Editing a nanobody against a Pseudomonadota toxin

The target is a toxin from Pseudomonadota, or possibly one domain of it: MSYKLTRKAEDDIIDIYLQGHTLFGENQAERYHRGMEEAFRFLSDEPRAARERTEINPPVRVHPYGSHIIIYMIDPADDILILRVRHSREDWHNSPL

The starting nanobody, numbered sequentially along its chain: QLQLVESGGGLVQPGGSLRLSCEASGFAVSTNYMGWYRQAPGKQRELVAFIRTNGKTDYADSVKGRFTISRDNAKNTVYLQMNSLRPEDTAIYYCAKLESEYYGGILIIEFYWGKGTPVTVSS

A model of the two together, with the target as the first chain:
């Protein structure tokens, strides 16, 4: 099982990490980053843990992590693609990607 | 070889201003996340400002409204304009370049720091 990140997801993760530094300091930013990686691994092992949200266009799957949501899809090879990591308070439902 | 060289630090009175410069070589500042850290004696370093590849900036609350990060892509230089300086701004200020890489399926995030430039705000 594996996961891949889109370029946008990479930028989301970097931005979260840097904002974590400014808000909570290096140690907490690092712990949050590692926990997010563990969430990605969990999803790669359980790709269908979240239902597909067909009310969103295009349909995606969403998984909460901390103050964020992980937006992903399952690719044809049954691996996961992490599309975005958005703050849970953003208007991600109307603009998920 | 990557290199970051900070300058512009010094001794300034409270309420004064300084402009720090960070000249980069070996990479383009325009395509990298760049930031300024500071570290006072006996304290952890803190990220006070950063600028994204798209030019958007962000600041720690302690400096918001007083400090401005900017860059000059033609000079490959990042700046920190520090206004209304306070004694608690006393620290060594480091320019930093963020680096990220996939390794073993993990996104690894590291920083490269410059040598630092000391700033002292004192009467």
């Amino acid at each position: 099982m594996s996961y891949k990140l889109t370029r946008k997801a990479e930028d989301d993760i970097i931005d979260i990490y840097l904002q974590g530094h400014t808000l909570f300091g290096e140690n907490q930013a690092e712990r949050y980053h590692r926990g997010m990686e563990e969430a990605f691994r969990f999803l790669s092992d359980e790709p269908r843990a979240a239902r597909e949200r067909t009310e969103i266009n295009p349909p995606v799957r969403v998984h909460p992590y901390g103050s964020h949501i992980i937006i992903y899809m399952i690719d044809p090879a049954d691996d996961i693609l992490i599309l975005r990591v958005r703050h849970s308070r953003e208007d991600w439902h109307n603009s998920p990607l | 070889q990557l290199q970051l060289v900070e300058s512009g630090g010094g001794l300034v009175q409270p309420g004064g201003s300084l402009r720090l410069s960070c000249e980069a070589s070996g990479f383009a500042v325009s395509t990298n996340y760049m930031g300024w850290y500071r570290q006072a004696p006996g304290k952890q370093r803190e990220l006070v400002a950063f600028i994204r590849t798209n030019g958007k900036t962000d600041y720690a609350d302690s400096v918001k409204g007083r400090f401005t990060i900017s860059r000059d892509n033609a000079k490959n230089t990042v700046y920190l304009q520090m206004n209304s300086l306070r004694p608690e701004d006393t620290a060594i200020y480091y320019c930093a370049k963020l680096e990220s890489e996939y390794y073993g399926g993990i996104l690894i995030i590291e920083f490269y720091w410059g040598k630092g430039t000391p700033v002292t705000v004192s009467s």

All structures and changes in binding described here are computed predictions, and none has been confirmed by measurement.

Problem. What happens when the binder's CDR3 loop takes two edits, glycine 104 to proline and isoleucine 109 to tyrosine?

Solution. The predicted effect is strongly negative, so the starting design remains the baseline. There, binder Ile109 rests against target Ile14, Tyr17 and His33, while Gly104 has no lasting contact. The candidate cannot be placed reliably on the target. Tyrosine may be too bulky, or proline may distort the loop.

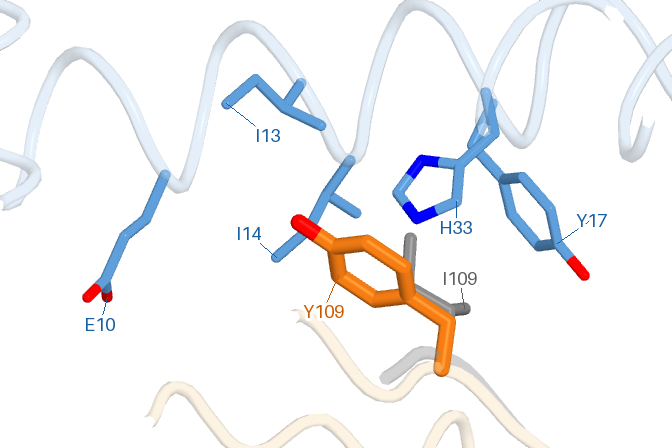
Isoleucine 109 to tyrosine, with the old side chain in gray, the new one in orange, and target residues including Ile14, Tyr17 and His33 in blue. Dashes in these pictures mark polar contacts in a single prediction; the description keeps to bonds found in a majority of the models.

Problem. How does a candidate with serine 100 to arginine and isoleucine 109 to valine, both in CDR3, compare?

Solution. It is predicted to bind more weakly and is set aside. Binder Arg100 leans on target Ile14, which serine only grazes, but the shorter Val109 no longer reaches that residue. Binder Gly105 also loses its backbone hydrogen bond to target Tyr3. The new contact apparently cannot cover these losses.

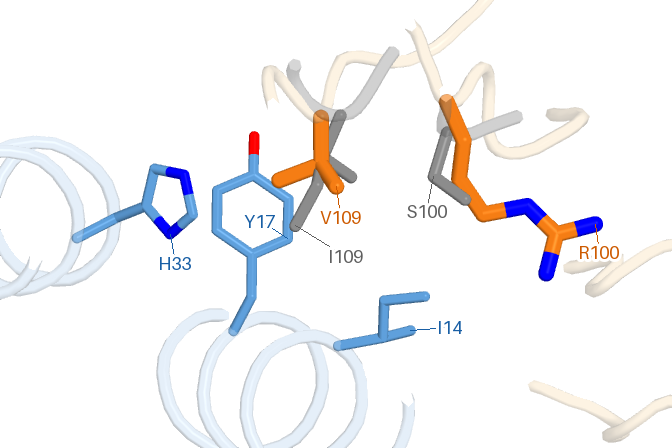
Serine 100 to arginine and isoleucine 109 to valine, beside target Ile14, Tyr17 and His33.

Problem. What follows from aspartate 58 to glutamate in CDR2, together with isoleucine 106 to valine in CDR3?

Solution. The predicted effect is negative, and the baseline stands. Binder Asp58 hydrogen-bonds to target Gln19, whereas the longer glutamate hardly meets it. Val106 preserves the contact with target Glu37. Elsewhere, binder Arg45 loses its salt bridge to target Glu26 and binder Phe50 leaves target Thr22, so the cost may extend beyond the edited sites.

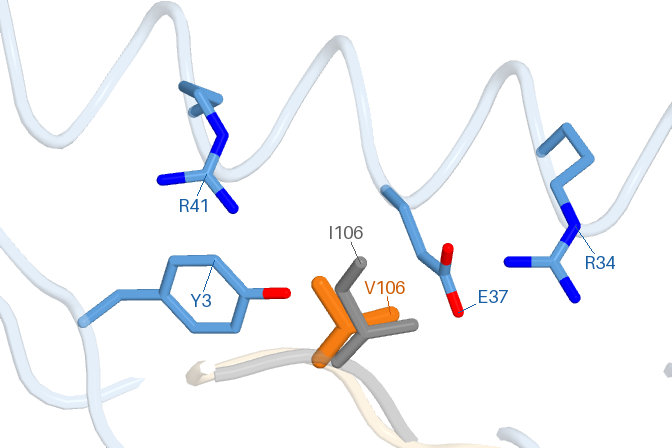
Isoleucine 106 to valine, near target Tyr3, Arg34, Glu37 and Arg41.

Problem. How does the binder respond to tyrosine 102 to leucine and isoleucine 109 to tryptophan in CDR3?

Solution. It is predicted to bind far more weakly, and neither edit is kept. In the baseline, binder Tyr102 lies against target Leu5 and Glu10. No trustworthy complex emerges for the candidate, so crowding of the large tryptophan against target Ile14, Tyr17 and His33 is only a plausible explanation.

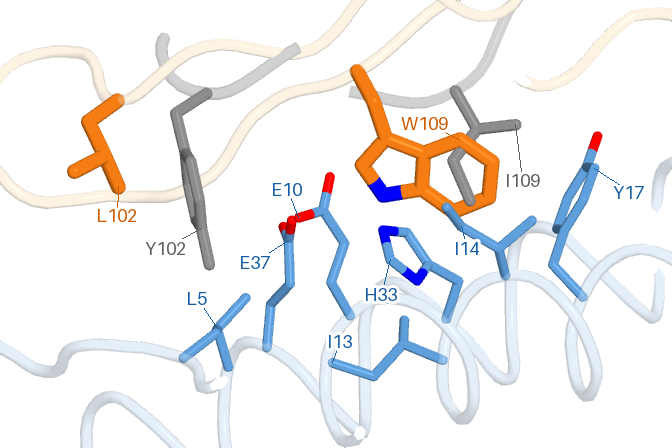
Tyrosine 102 to leucine and isoleucine 109 to tryptophan, with target Leu5, Glu10, Ile14, Tyr17 and His33.

Problem. What is the effect of tyrosine 33 to phenylalanine in CDR1 with arginine 52 to leucine in CDR2?

Solution. The predicted effect is strongly negative, leaving the baseline in place. Binder Tyr33 normally sits on target Ile14 and Leu18, and binder Arg52 forms a salt bridge with target Asp15. Leucine cannot supply that charge, which may be the trouble, but the candidate's position is too uncertain to interpret and the edits cannot be separated.

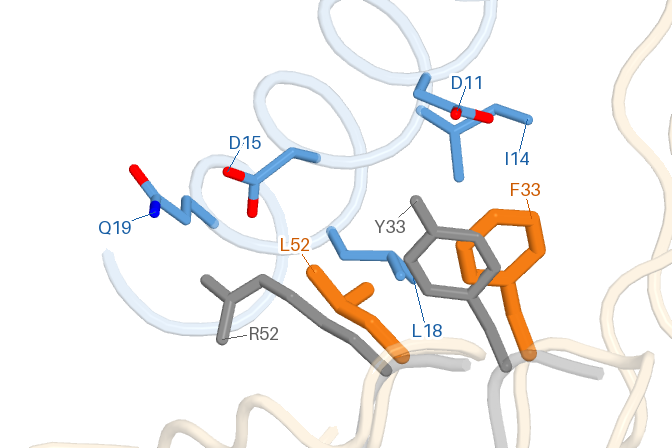
Tyrosine 33 to phenylalanine and arginine 52 to leucine, facing target Asp11, Ile14, Asp15 and Leu18.

Problem. What comes of pairing tyrosine 102 to arginine with isoleucine 109 to leucine?

Solution. This candidate is predicted to bind more tightly and becomes the baseline. Binder Arg102 retains the contact with target Leu5 and adds a salt bridge to Glu10, a combination that suits a long side chain with a positive tip. Leu109, the same size as isoleucine, still meets target Ile14, Tyr17 and His33. Binder Leu98 and Leu107 also gain contacts with target Tyr17 and Glu10, respectively. Either edit, or both, could be responsible.

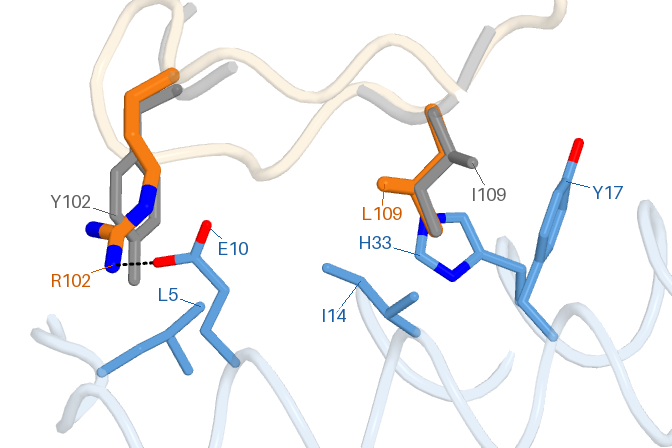
Tyrosine 102 to arginine and isoleucine 109 to leucine, with target Leu5, Glu10, Ile14, Tyr17 and His33.

Problem. Where do tyrosine 33 to isoleucine and isoleucine 106 to valine leave the binder?

Solution. The predicted effect is about neutral, and the edits are not adopted. Binder Ile33 still touches target Leu18 but gives up tyrosine's contact with Ile14 and its hydrogen bond to Asp11. Val106 stays against target Glu37. Binder Phe50 and Leu98 lose some packing, while Leu109 gains a backbone hydrogen bond to target Tyr17 that may help balance the losses.

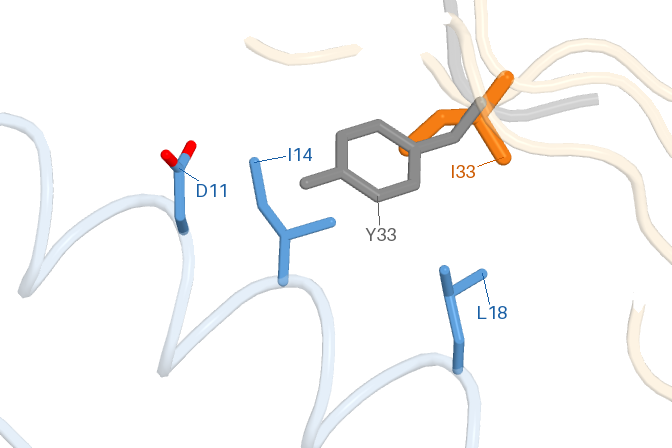
Tyrosine 33 to isoleucine, beside target Asp11, Ile14 and Leu18.

Problem. How does aspartate 58 to glutamate fare alongside leucine 107 to phenylalanine in CDR3?

Solution. The pair has a negative predicted effect and is dropped. Binder Phe107 keeps leucine's contacts, adding target Ile14 and a backbone hydrogen bond to target Tyr3. Glu58 again fails to hydrogen-bond to target Gln19. Glutamate may fit poorly or the ring may strain the loop, but added contacts evidently do not guarantee tighter predicted binding.

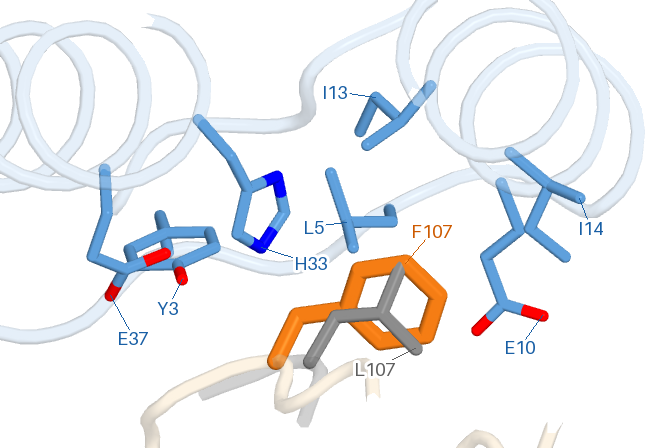
Leucine 107 to phenylalanine, among target Tyr3, Leu5, Glu10, Ile13, Ile14 and His33.

Problem. What happens with isoleucine 106 to valine and glutamate 110 to glycine, both in CDR3?

Solution. The predicted effect is positive, and both edits join the baseline. The contacts do not explain why: binder Val106 meets target Glu37 as isoleucine does, Gly110 merely brushes target Tyr17, and Leu98 loses target Leu18. Glu110 has no regular partner, so removing it might ease repulsion from this acidic target or let the loop relax.

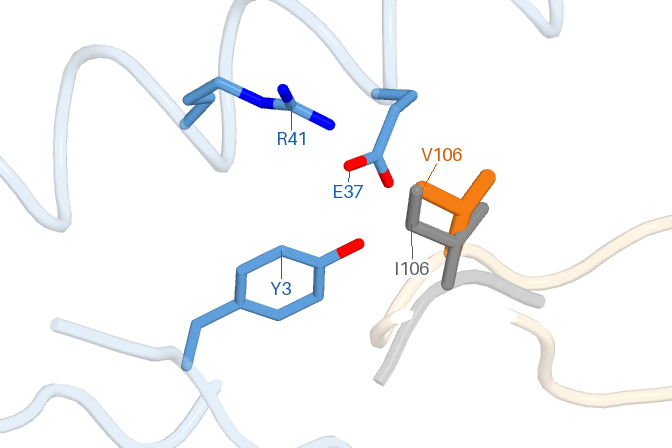
Isoleucine 106 to valine, with target Tyr3, Glu37 and Arg41.

Problem. What results from combining tyrosine 33 to isoleucine, aspartate 58 to glycine and tyrosine 103 to valine, one in each CDR?

Solution. The binder is predicted to bind more tightly, and all three edits carry forward. Ile33 keeps target Leu18 but not Ile14. Gly58 removes an aspartate that in this baseline only skims target Gln19, and position 103 has no sustained contact before or after. Binder Gln44, in the framework, gains a hydrogen bond to target Asn27, although Leu47, Phe50 and Leu98 each lose some packing. The new bond or the reduced negative charge may help, but no single edit can take the credit.

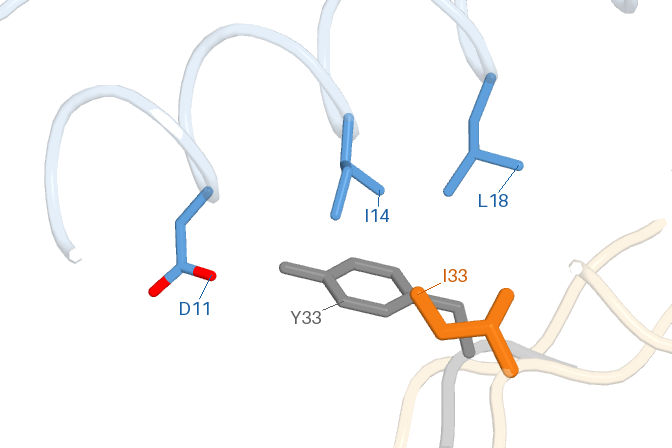
Tyrosine 33 to isoleucine, facing target Asp11, Ile14 and Leu18.

Problem. How does the binder take glycine 105 to alanine, glycine 110 to alanine and phenylalanine 111 to arginine in CDR3?

Solution. The predicted effect is strongly negative, and the baseline holds. Binder Phe111 covers target Tyr17, Leu18 and His21, whereas Arg111 and Ala110 find no stable partner and Ala105 makes only glancing contacts. The binder shifts, and its Tyr37 and Gln44 lose hydrogen bonds to target His21 and Asn27. Replacing a ring with a charge on this largely nonpolar patch is a likely contributor.

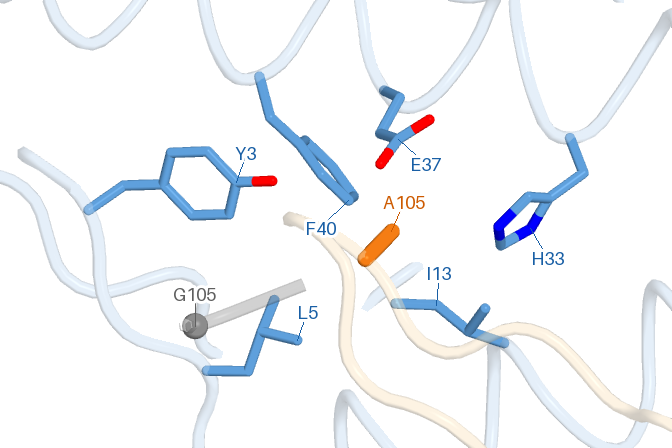
Glycine 105 to alanine in superimposed designs, near target Tyr3, His33, Glu37 and Phe40.

Problem. What do glutamate 99 to isoleucine, glycine 105 to proline and valine 106 to proline do together in CDR3?

Solution. Predicted binding is essentially unchanged, so the baseline is retained. Binder Pro105 settles against target Tyr3, which glycine scarcely reaches, and Pro106 maintains the contact with target Glu37. Position 99 stays without a partner. This stretch seems to tolerate rigid residues, and removing a negative charge is apparently not always enough to help.

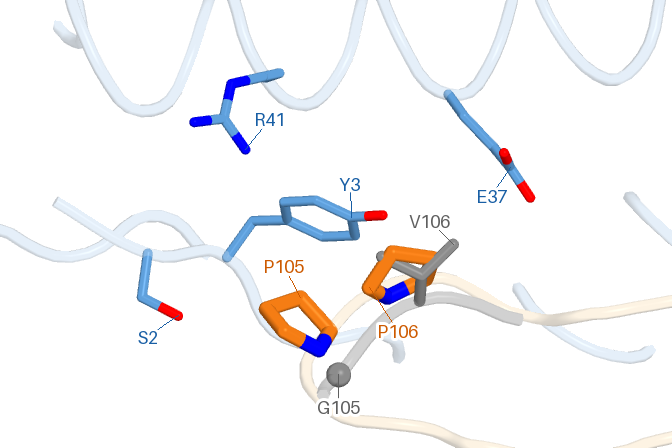
Glycine 105 to proline and valine 106 to proline, with target Ser2, Tyr3, Glu37 and Arg41.

Problem. How does leucine 98 to phenylalanine in CDR3 perform with valine 106 to proline?

Solution. The candidate is predicted to bind more weakly and is not kept. Binder Phe98 extends beyond target Tyr17 to Ile14 and Leu18, but binder Leu109 loses Ile14 and binder Phe111 loses Tyr17. Binder Arg102 trades its salt bridge with target Glu10 for contacts with target Tyr3. Since Pro106 still meets target Glu37 and is tolerated in the previous candidate, the ring is the likelier cause, perhaps by displacing its neighbors.

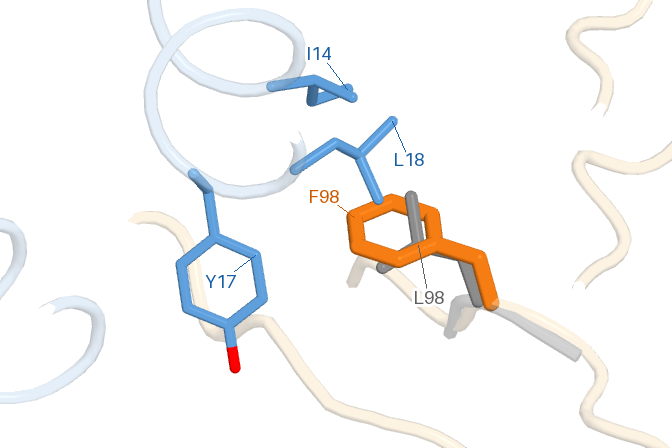
Leucine 98 to phenylalanine, beside target Ile14, Tyr17 and Leu18.

Problem. What follows from glycine 105 to methionine with leucine 109 to phenylalanine?

Solution. The predicted effect is negative, so the baseline stays. Binder Met105 lies against target Ser2 and Tyr3, with a backbone hydrogen bond to the latter, and Phe109 adds target Ile13 to leucine's contacts. Binder Arg52 also gains contacts, while Phe111 loses target Leu18. These changes do not clearly explain the outcome, though every aromatic residue tried at position 109 accompanies weaker predicted binding.

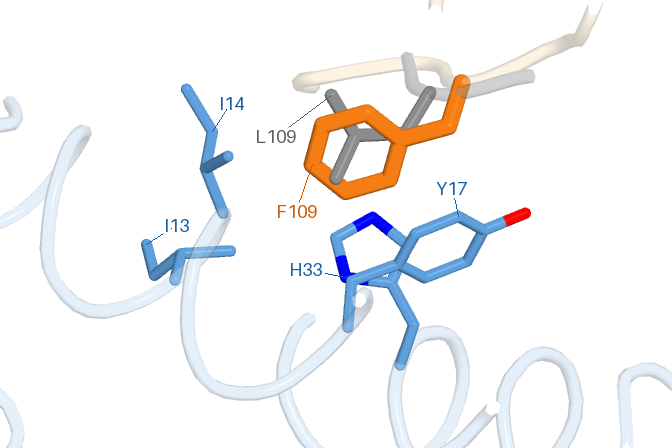
Leucine 109 to phenylalanine, among target Ile13, Ile14, Tyr17 and His33.

Problem. What is the effect of arginine 102 to histidine and leucine 109 to aspartate?

Solution. This binder is predicted to bind much more weakly, and both edits are discarded. It has no dependable placement, so the explanation rests on chemistry. Histidine, shorter and mostly neutral, probably cannot replace the salt bridge to target Glu10, and aspartate would bring a charge to where leucine nestles against target Ile14, Tyr17 and His33.

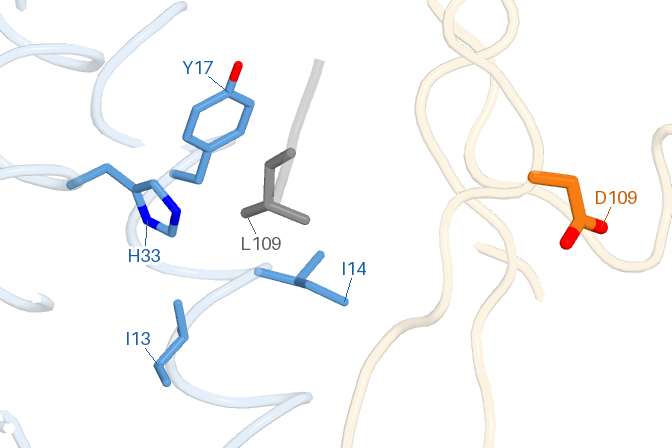
Leucine 109 to aspartate in superimposed designs, with target Ile13, Ile14, Tyr17 and His33.

Problem. How does a candidate with arginine 52 to histidine and phenylalanine 111 to leucine compare?

Solution. Its predicted effect is negative, and the baseline remains. Binder His52 loses arginine's salt bridge with target Asp15 and its packing against Leu18. The smaller Leu111 only grazes target Tyr17 and His21 and leaves Leu18. Binder Leu47 picks up target Leu18, which seems too little to compensate.

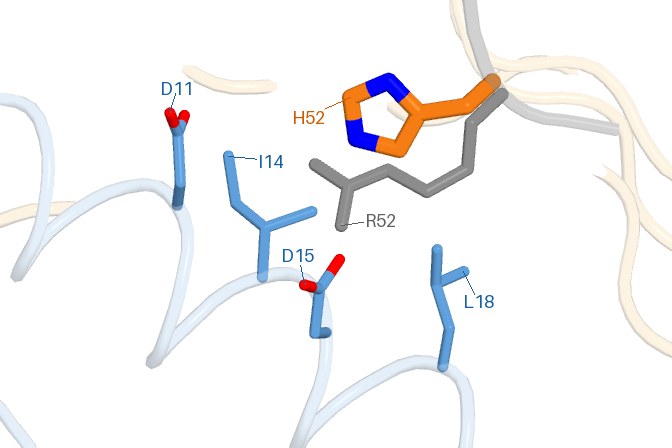
Arginine 52 to histidine, facing target Asp11, Ile14, Asp15 and Leu18.

The best design overall carries tyrosine 33 to isoleucine, aspartate 58 to glycine, tyrosine 102 to arginine, tyrosine 103 to valine, isoleucine 106 to valine, isoleucine 109 to leucine and glutamate 110 to glycine. Its interface is modelled with confidence, and it is predicted to bind far more tightly than the starting nanobody.

Its sequence is: QLQLVESGGGLVQPGGSLRLSCEASGFAVSTNIMGWYRQAPGKQRELVAFIRTNGKTGYADSVKGRFTISRDNAKNTVYLQMNSLRPEDTAIYYCAKLESERVGGVLILGFYWGKGTPVTVSS

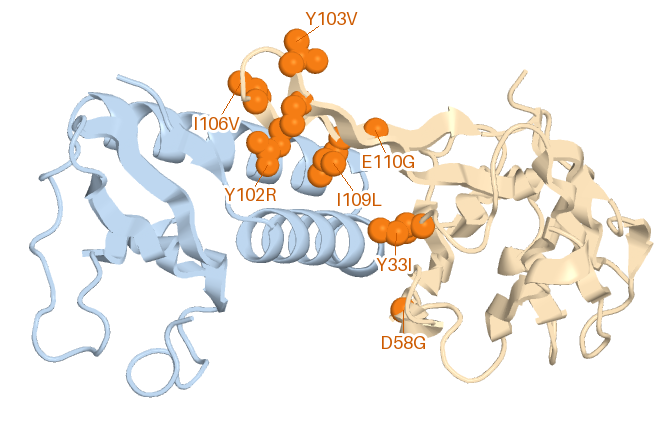
The whole final complex, with the target in pale blue, the binder in pale orange and side chains that differ from the start as orange spheres.

Against this target, the predictions favor nonpolar side chains of matched size on the helical surface around target Ile14, Tyr17 and Leu18. On the binder, that means leucine at 98, 107 and 109 and phenylalanine at 111, supported by Ile33, Leu47 and Phe50. Around this core they favor positive charge, with binder Arg45, Arg52 and Arg102 pairing with target Glu26, Asp15 and Glu10. Binder Tyr37 and Gln44 add framework hydrogen bonds to target His21 and Asn27, while position 106 appears fairly permissive.

The predictions disfavor candidates with an aromatic, charged or smaller residue at binder position 109, phenylalanine at 98 or 107, glutamate at 58, or a replacement for Arg52 or Phe111. Because every candidate combines edits, each of these preferences is an inference.